Interviewer: The target is a STAS/SEC14 domain-containing protein from Bacillaceae, or one domain of it: MMVEIANIENSPVVEMKVSDKLTQDDIKEVDNFLENKVGEQESVNILLLMGNWEGMTIKGLLEDFKMVKHMKKMNKAAIVADSTFLKADSKLEDLFPGIRIKYFETDEKDAAKQWLEE

The starting design is a 65-residue minibinder: MIFTHAYLKDLIAASGLSKPRYARKLRRAISLVKEALAELEDGEEREAAERVIRLVEDYLRRVEA

Co-folded model of the target and the binder:
Amino acid sequence: MMVEIANIENSPVVEMKVSDKLTQDDIKEVDNFLENKVGEQESVNILLLMGNWEGMTIKGLLEDFKMVKHMKKMNKAAIVADSTFLKADSKLEDLFPGIRIKYFETDEKDAAKQWLEE
Amino acid sequence: MIFTHAYLKDLIAASGLSKPRYARKLRRAISLVKEALAELEDGEEREAAERVIRLVEDYLRRVEA
Repeated sequence: MMVEIANIENSPVVEMKVSDKLTQDDIKEVDNFLENKVGEQESVNILLLMGNWEGMTIKGLLEDFKMVKHMKKMNKAAIVADSTFLKADSKLEDLFPGIRIKYFETDEKDAAKQWLEE
Repeated sequence: MIFTHAYLKDLIAASGLSKPRYARKLRRAISLVKEALAELEDGEEREAAERVIRLVEDYLRRVEA
């Protein structure tokens, strides 16, 4: 499994660490987890920890597009990544109207978690 | 969509190092998204894929201007 998912009890926050290449099965696992979490919490906030990931397979990409159904139930997403990623052109945020996306450095995980719980 | 967002931002970060090869990687990624469109049903999933294609193509036009 190239995605590690951690449940945070009594919190809308879901922690996910990605590494290697994400496949269709990885995305299906995330999808199943999010469906259950939303059933318990009405909405979710994402903490995405970017490890040494290598992108996605074609089937994984297809499965990720199917998760657009969850976007209406997502309020915030925090992405923890290195500074090269953080400085990239941010116009891609326009893909996700209605969701606040914020970027944090690799040593700012605790701040990201606090922001997601506000 | 959050993973597709992260993937494309990562590719754009690499292209920000001013390498023509990263523009080629973005074009290949868009080609893969276009192939995925053929397998998506009409609706929100297809519209999301089309938005991704449009935004990346706009980025490539600015980089190549």

How does it sit?

Designer: Every structure and outcome here is computed, not measured in an assay. The binder's first helix lies against a largely hydrophobic surface, with M1, F3 and T4 hydrogen bonding to target D64. Its second helix runs beside target I58, L62 and F65, and its third reaches target F65 and L95.

Interviewer: What is the expected outcome of Y7V with E35M?

Designer: Likely comparable to the start, so neither is kept. In helix 1, valine meets target W53, G55 and M56, as tyrosine does. In helix 2, the glutamate only grazes target I58, and methionine finds no steady partner.

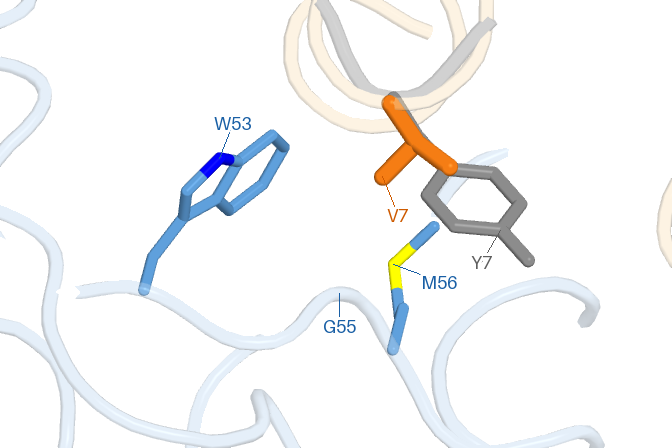
Y7V beside target W53, G55 and M56, with the old side chain gray, the new one orange and target residues blue. Here and below, any dashes link polar atoms that lie close in one sampled model; the discussion ignores those that don't recur across predictions.

Interviewer: How does F3E with K9L compare in affinity?

Designer: It is predicted to fall short of the start. In helix 1, F3 sits among target V18, L22, I27 and L48, while K9 hydrogen bonds to the backbone of target F85 and A88. The variant has no reliable pose; burying a charge or losing those bonds could each be costly.

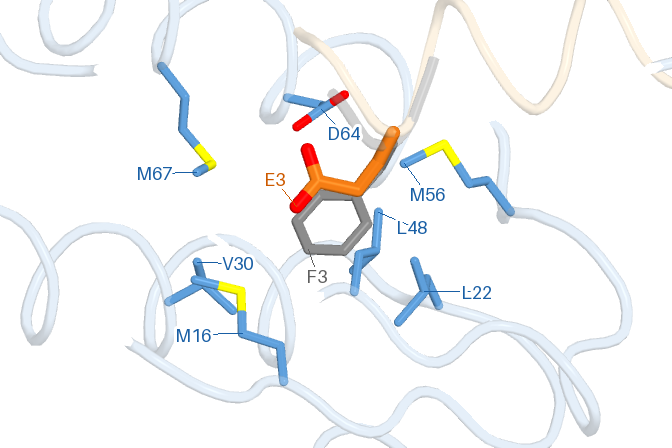
F3E among target L22, V30, L48 and D64.

Interviewer: Is F3K with A48M neutral for binding?

Designer: No, it is predicted to be very detrimental. Binder A48, in helix 3, only brushes target F65 and V68, whereas F3 fills a hydrophobic pocket. Lysine probably suits that pocket poorly, but the pose is uncertain and the edits cannot be separated.

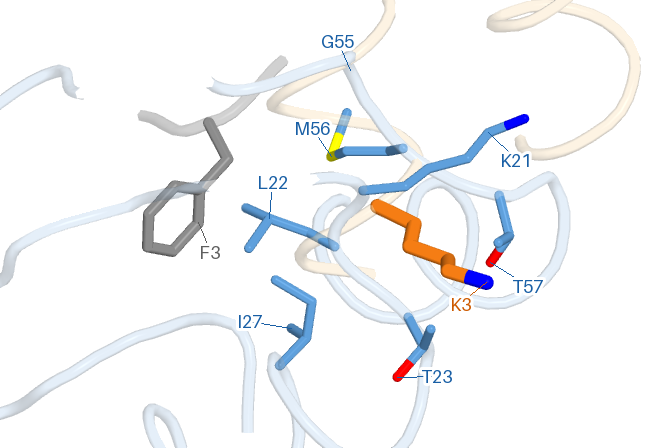
F3K, laid onto the earlier design's pose, near target L22, I27 and M56.

Interviewer: Does F3G with D10G make it bind better?

Designer: No, predicted binding is worse. Helix 1 loses both the pocket-filling ring and the aspartate that touches target F85. Glycines can also loosen a helix, though without a dependable pose these explanations remain inferences.

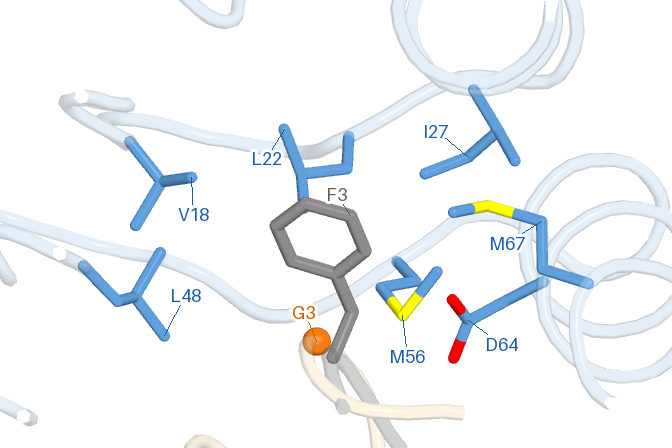
F3G among target V18, L22, I27 and L48.

Interviewer: Is V33D favourable or unfavourable?

Designer: Unfavourable, by prediction. The valine in helix 2 rests against target L61 and F65. Aspartate cannot be placed with confidence, but a charge would plausibly be costly against those nonpolar side chains.

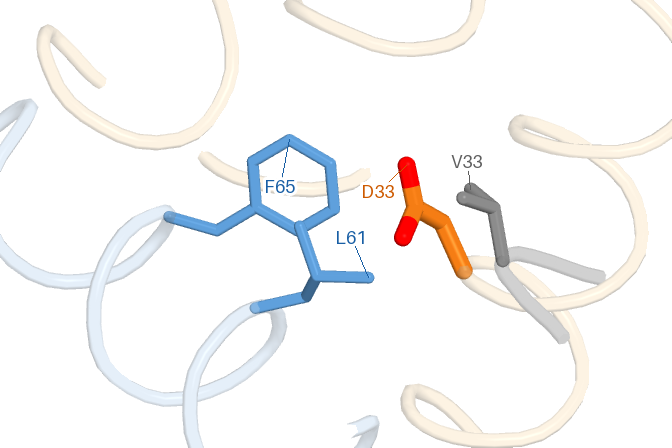
V33D beside target L61 and F65.

Interviewer: With I2K and E45R, does the binder hold on as well as before?

Designer: No, it is expected to hold on far less well. I2, in helix 1, lightly touches target L48, I79 and F96, and E45, in helix 3, meets target K66. Lysine in oily surroundings or arginine near a like charge might be responsible, but no clear pose emerges.

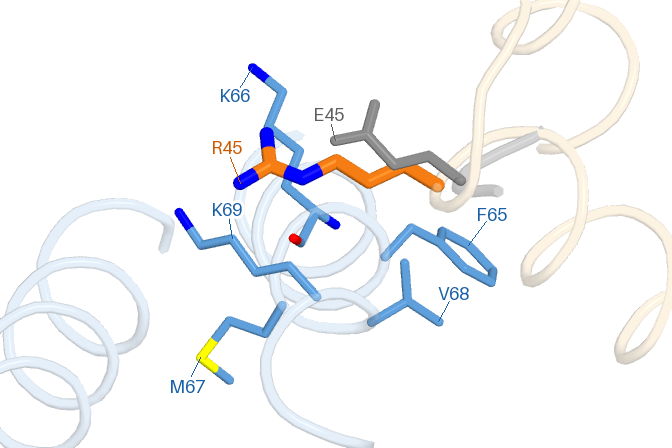
E45R, laid onto the earlier design's pose, near target F65, K66 and K69.

Interviewer: What should we expect from D10W?

Designer: Binding is likely comparable, so the start remains the best design so far. Tryptophan keeps this helix 1 position against target F85 and also reaches target M50, with no evident benefit from the extra surface.

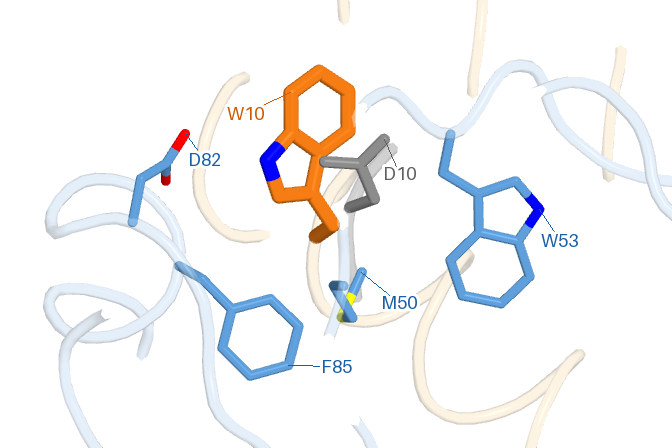
D10W near target M50, W53 and F85.

Interviewer: How does A6Y compare with the start?

Designer: Its predicted affinity matches closely. In helix 1, alanine touches target M50 and W53, while tyrosine meets target I79 instead. Binder K9 also trades contact with target F85 for a salt bridge to target E93, so gains and losses may cancel.

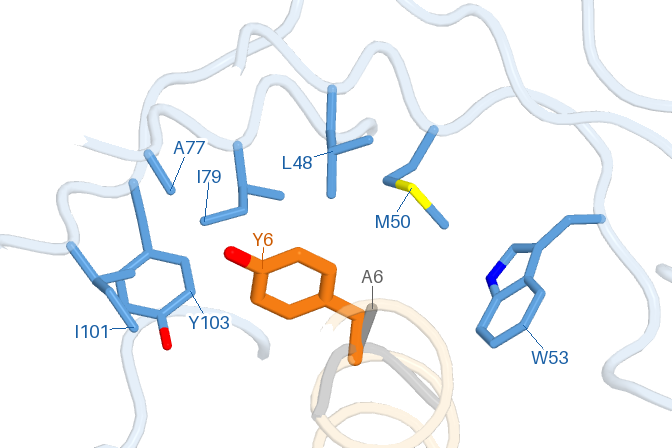
A6Y among target M50, W53 and I79.

Interviewer: Is L55V a neutral edit?

Designer: Yes, it is predicted to be neutral. Leucine in helix 3 leans on target L95, and valine adds target K91 and L92. Binder I12 loses target L92, however, so the packing seems merely redistributed.

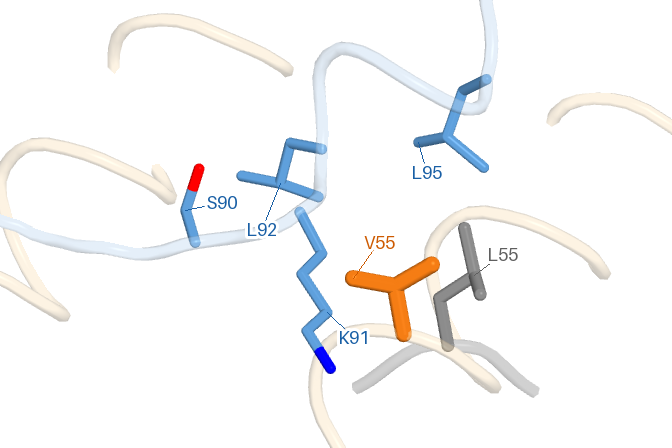
L55V beside target K91, L92 and L95.

Interviewer: Does Y7I improve binding?

Designer: No, computed binding stays about the same. Isoleucine retains target W53 and M56 but gives up G55. Binder D10 and L11 gain contact with target W53 as A6 loses it. Position 7 apparently tolerates a hydrophobic side chain without a ring.

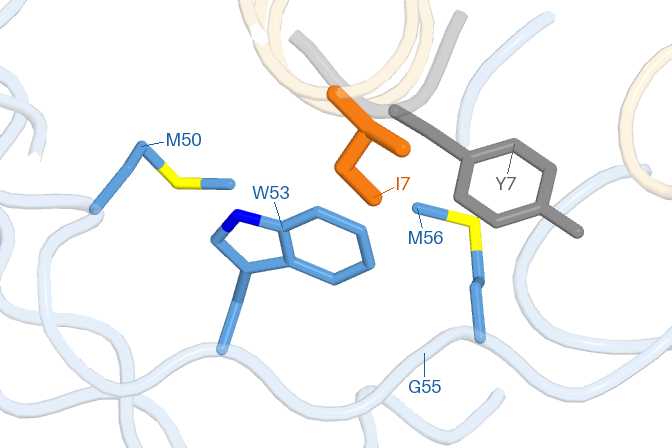
Y7I beside target W53, G55 and M56.

Interviewer: Is Y7V with K9M favourable or unfavourable?

Designer: It is predicted to be unfavourable, so the start stands. Methionine cannot donate lysine's hydrogen bonds to the target backbone at F85 and A88. Since Y7V is tolerated alongside E35M, K9M is the likelier cause, but it is not isolated and the pose is unresolved.

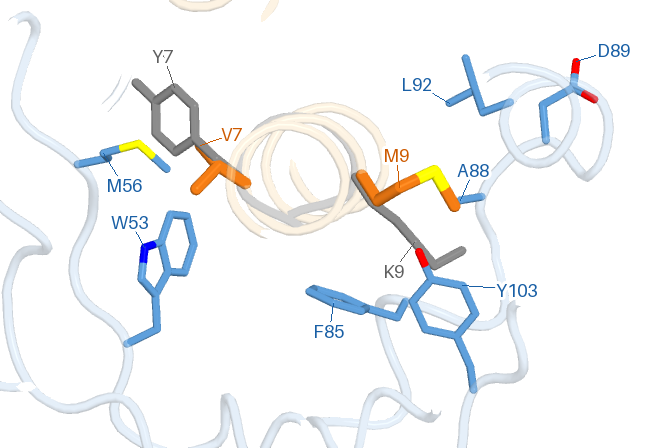
K9M and Y7V near target W53, M56, F85 and A88.

Interviewer: Does the variant with A6I and Y7W hold on as well as the start?

Designer: Yes, and it is expected to hold on better, making it the best design so far. Isoleucine keeps alanine's contacts with target M50 and W53 and adds L48, I79 and F85. Tryptophan keeps target W53 and M56, exchanging G55 for L61. Fuller hydrophobic packing along helix 1 probably helps, though neither edit can be credited alone. Both carry forward.

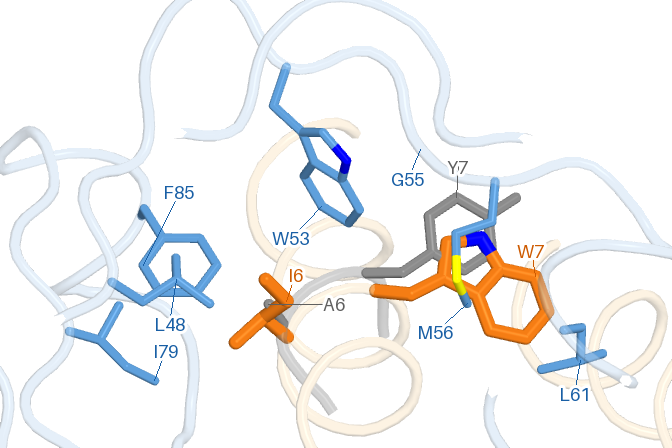
A6I and Y7W among target L48, W53, L61, I79 and F85.

Interviewer: What is the expected outcome of adding L32D?

Designer: Likely much improved, and it joins the best design so far. Leucine and aspartate both touch target I58 from helix 2. Elsewhere, binder I12 gains target L92 and binder L40 gains target K66, while M1 and K9 lose hydrogen bonds to the target backbone. These shifts do not explain so large a gain.

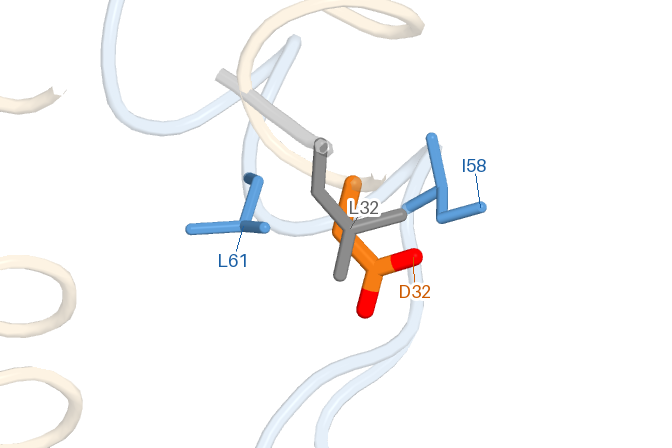
L32D beside target I58 and L61.

Interviewer: How does L8I with L40Y compare with that design?

Designer: Its predicted affinity falls far short. Position 8, in helix 1, still touches target L92. In the loop after helix 2, leucine spans target L62, F65 and K66, but tyrosine keeps only L62. The ring may fit poorly, or isoleucine's branching may disturb helix 1.

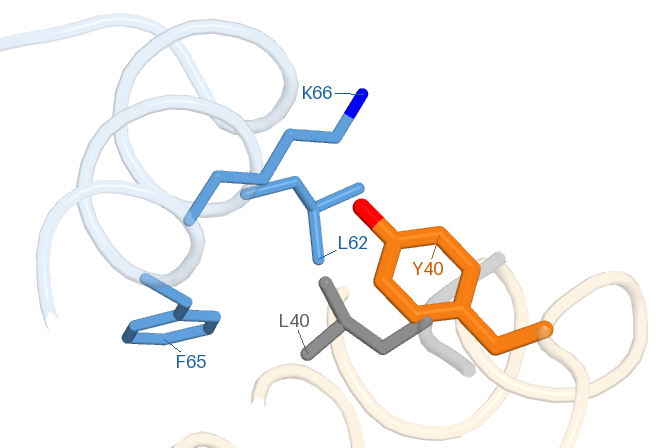
L40Y beside target L62, F65 and K66.

Interviewer: Is D10G neutral on its own?

Designer: No, it is predicted to be strongly detrimental. Aspartate rests against target F85, which glycine hardly reaches. Given that tryptophan is tolerated here in the starting design, the position may simply need a side chain, for contact or to steady helix 1.

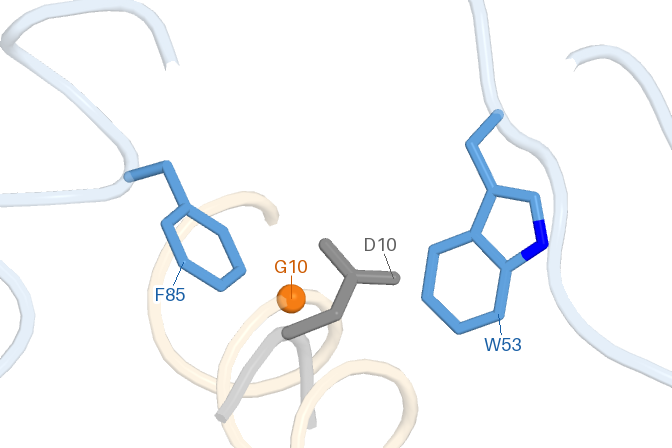
D10G near target W53 and F85.

Interviewer: Does F3L with I12M bind better?

Designer: No, modelled binding is far worse. Leucine keeps the backbone hydrogen bond to target D64 but meets L48, W53 and M56, leaving the target's V18, L22, I27 and V30. Further along helix 1, methionine only skims target L92, which isoleucine contacts. An underfilled pocket is a plausible cause, though both edits may contribute.

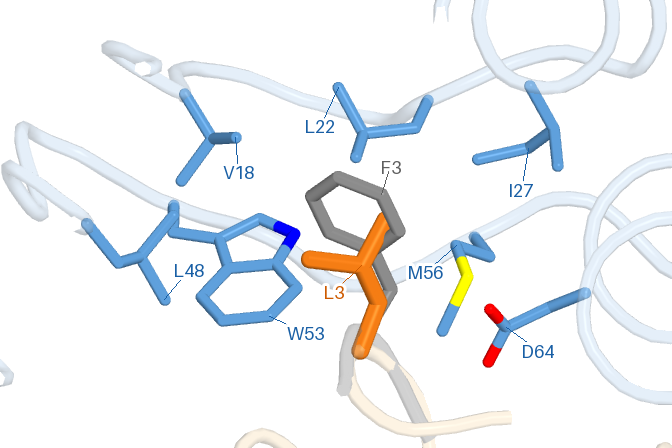
F3L among target V18, L22, I27, L48 and W53.

Interviewer: Is W7Y with K9R favourable or unfavourable?

Designer: Unfavourable in the prediction, so neither is kept. Tyrosine retains tryptophan's partners and adds target G55. Arginine stays against target F85 and Y103 and hydrogen bonds to the L86 backbone, but loses target L92, as does binder L8. The contacts point to no clear cause.

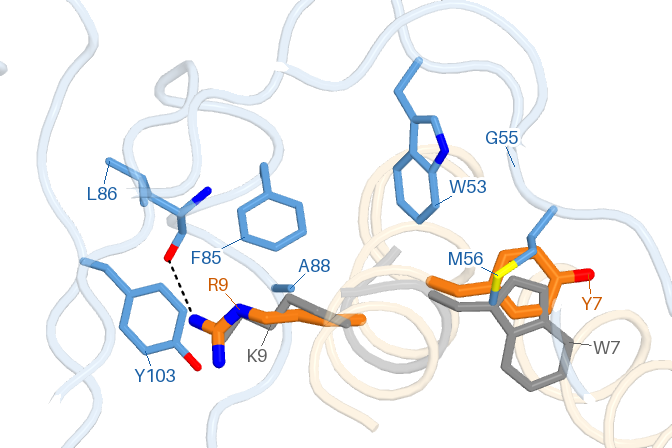
K9R and W7Y near target W53, M56, F85, L86 and Y103.

Interviewer: With E45A and Y59E, does it still hold on as well?

Designer: Yes, and it is predicted to hold on better, so both helix 3 edits are kept. Alanine meets target F65, where glutamate meets K66. At position 59, a tyrosine that only grazes target D89 and K91 gives way to a glutamate forming a salt bridge with K91. Binder M1 also regains its bond to the backbone of target D64. Charge pairing and nonpolar packing may both help.

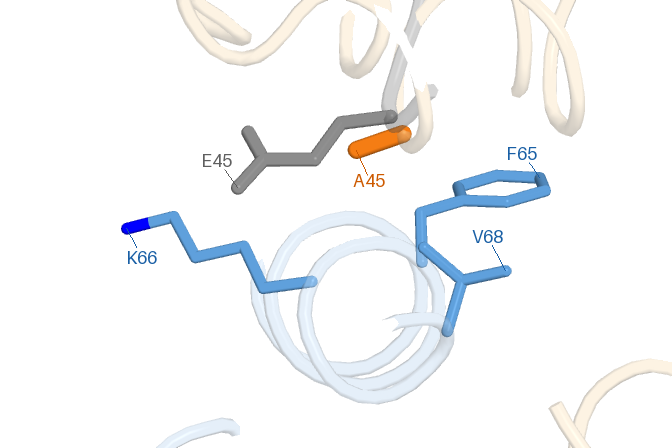
E45A beside target F65, K66 and V68.

Interviewer: Which design is best overall?

Designer: The one carrying A6I, Y7W, L32D, E45A and Y59E, which has a confidently modelled interface and is predicted to bind far better than the start: MIFTHIWLKDLIAASGLSKPRYARKLRRAISDVKEALAELEDGEAREAAERVIRLVEDELRRVEA

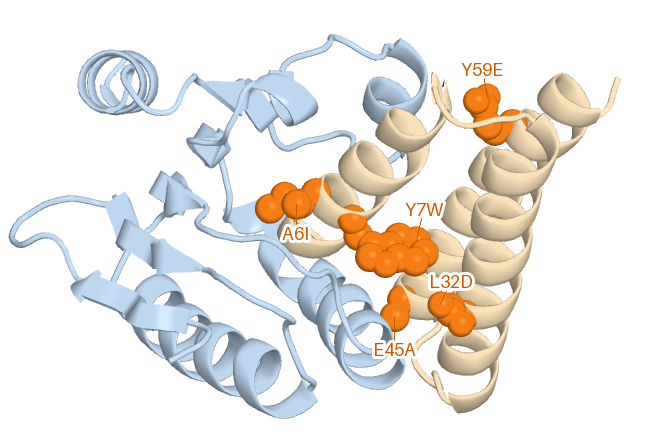
The final complex, with the target pale blue, the binder pale orange and side chains that differ from the start as orange spheres.

Interviewer: What does this target want from a binder?

Designer: The predictions favour a first helix whose opening residues hydrogen bond to target D64, with phenylalanine at position 3 in the pocket around target V18, L22 and I27. They favour isoleucine at 6 together with tryptophan at 7 around target W53, lysine at 9 bonding to the target backbone, and a side chain at 10 that reaches target F85.

Beyond that helix, they favour nonpolar binder residues such as V33 and L40 against target F65, aspartate at 32, and alanine at 45 combined with glutamate at 59 facing target K91. They argue against aspartate at 33 and glycine at 10. Every variant replacing binder I2, F3, L8, K9 or L40 also fares worse, though always with a second edit, so those residues are safest left in place.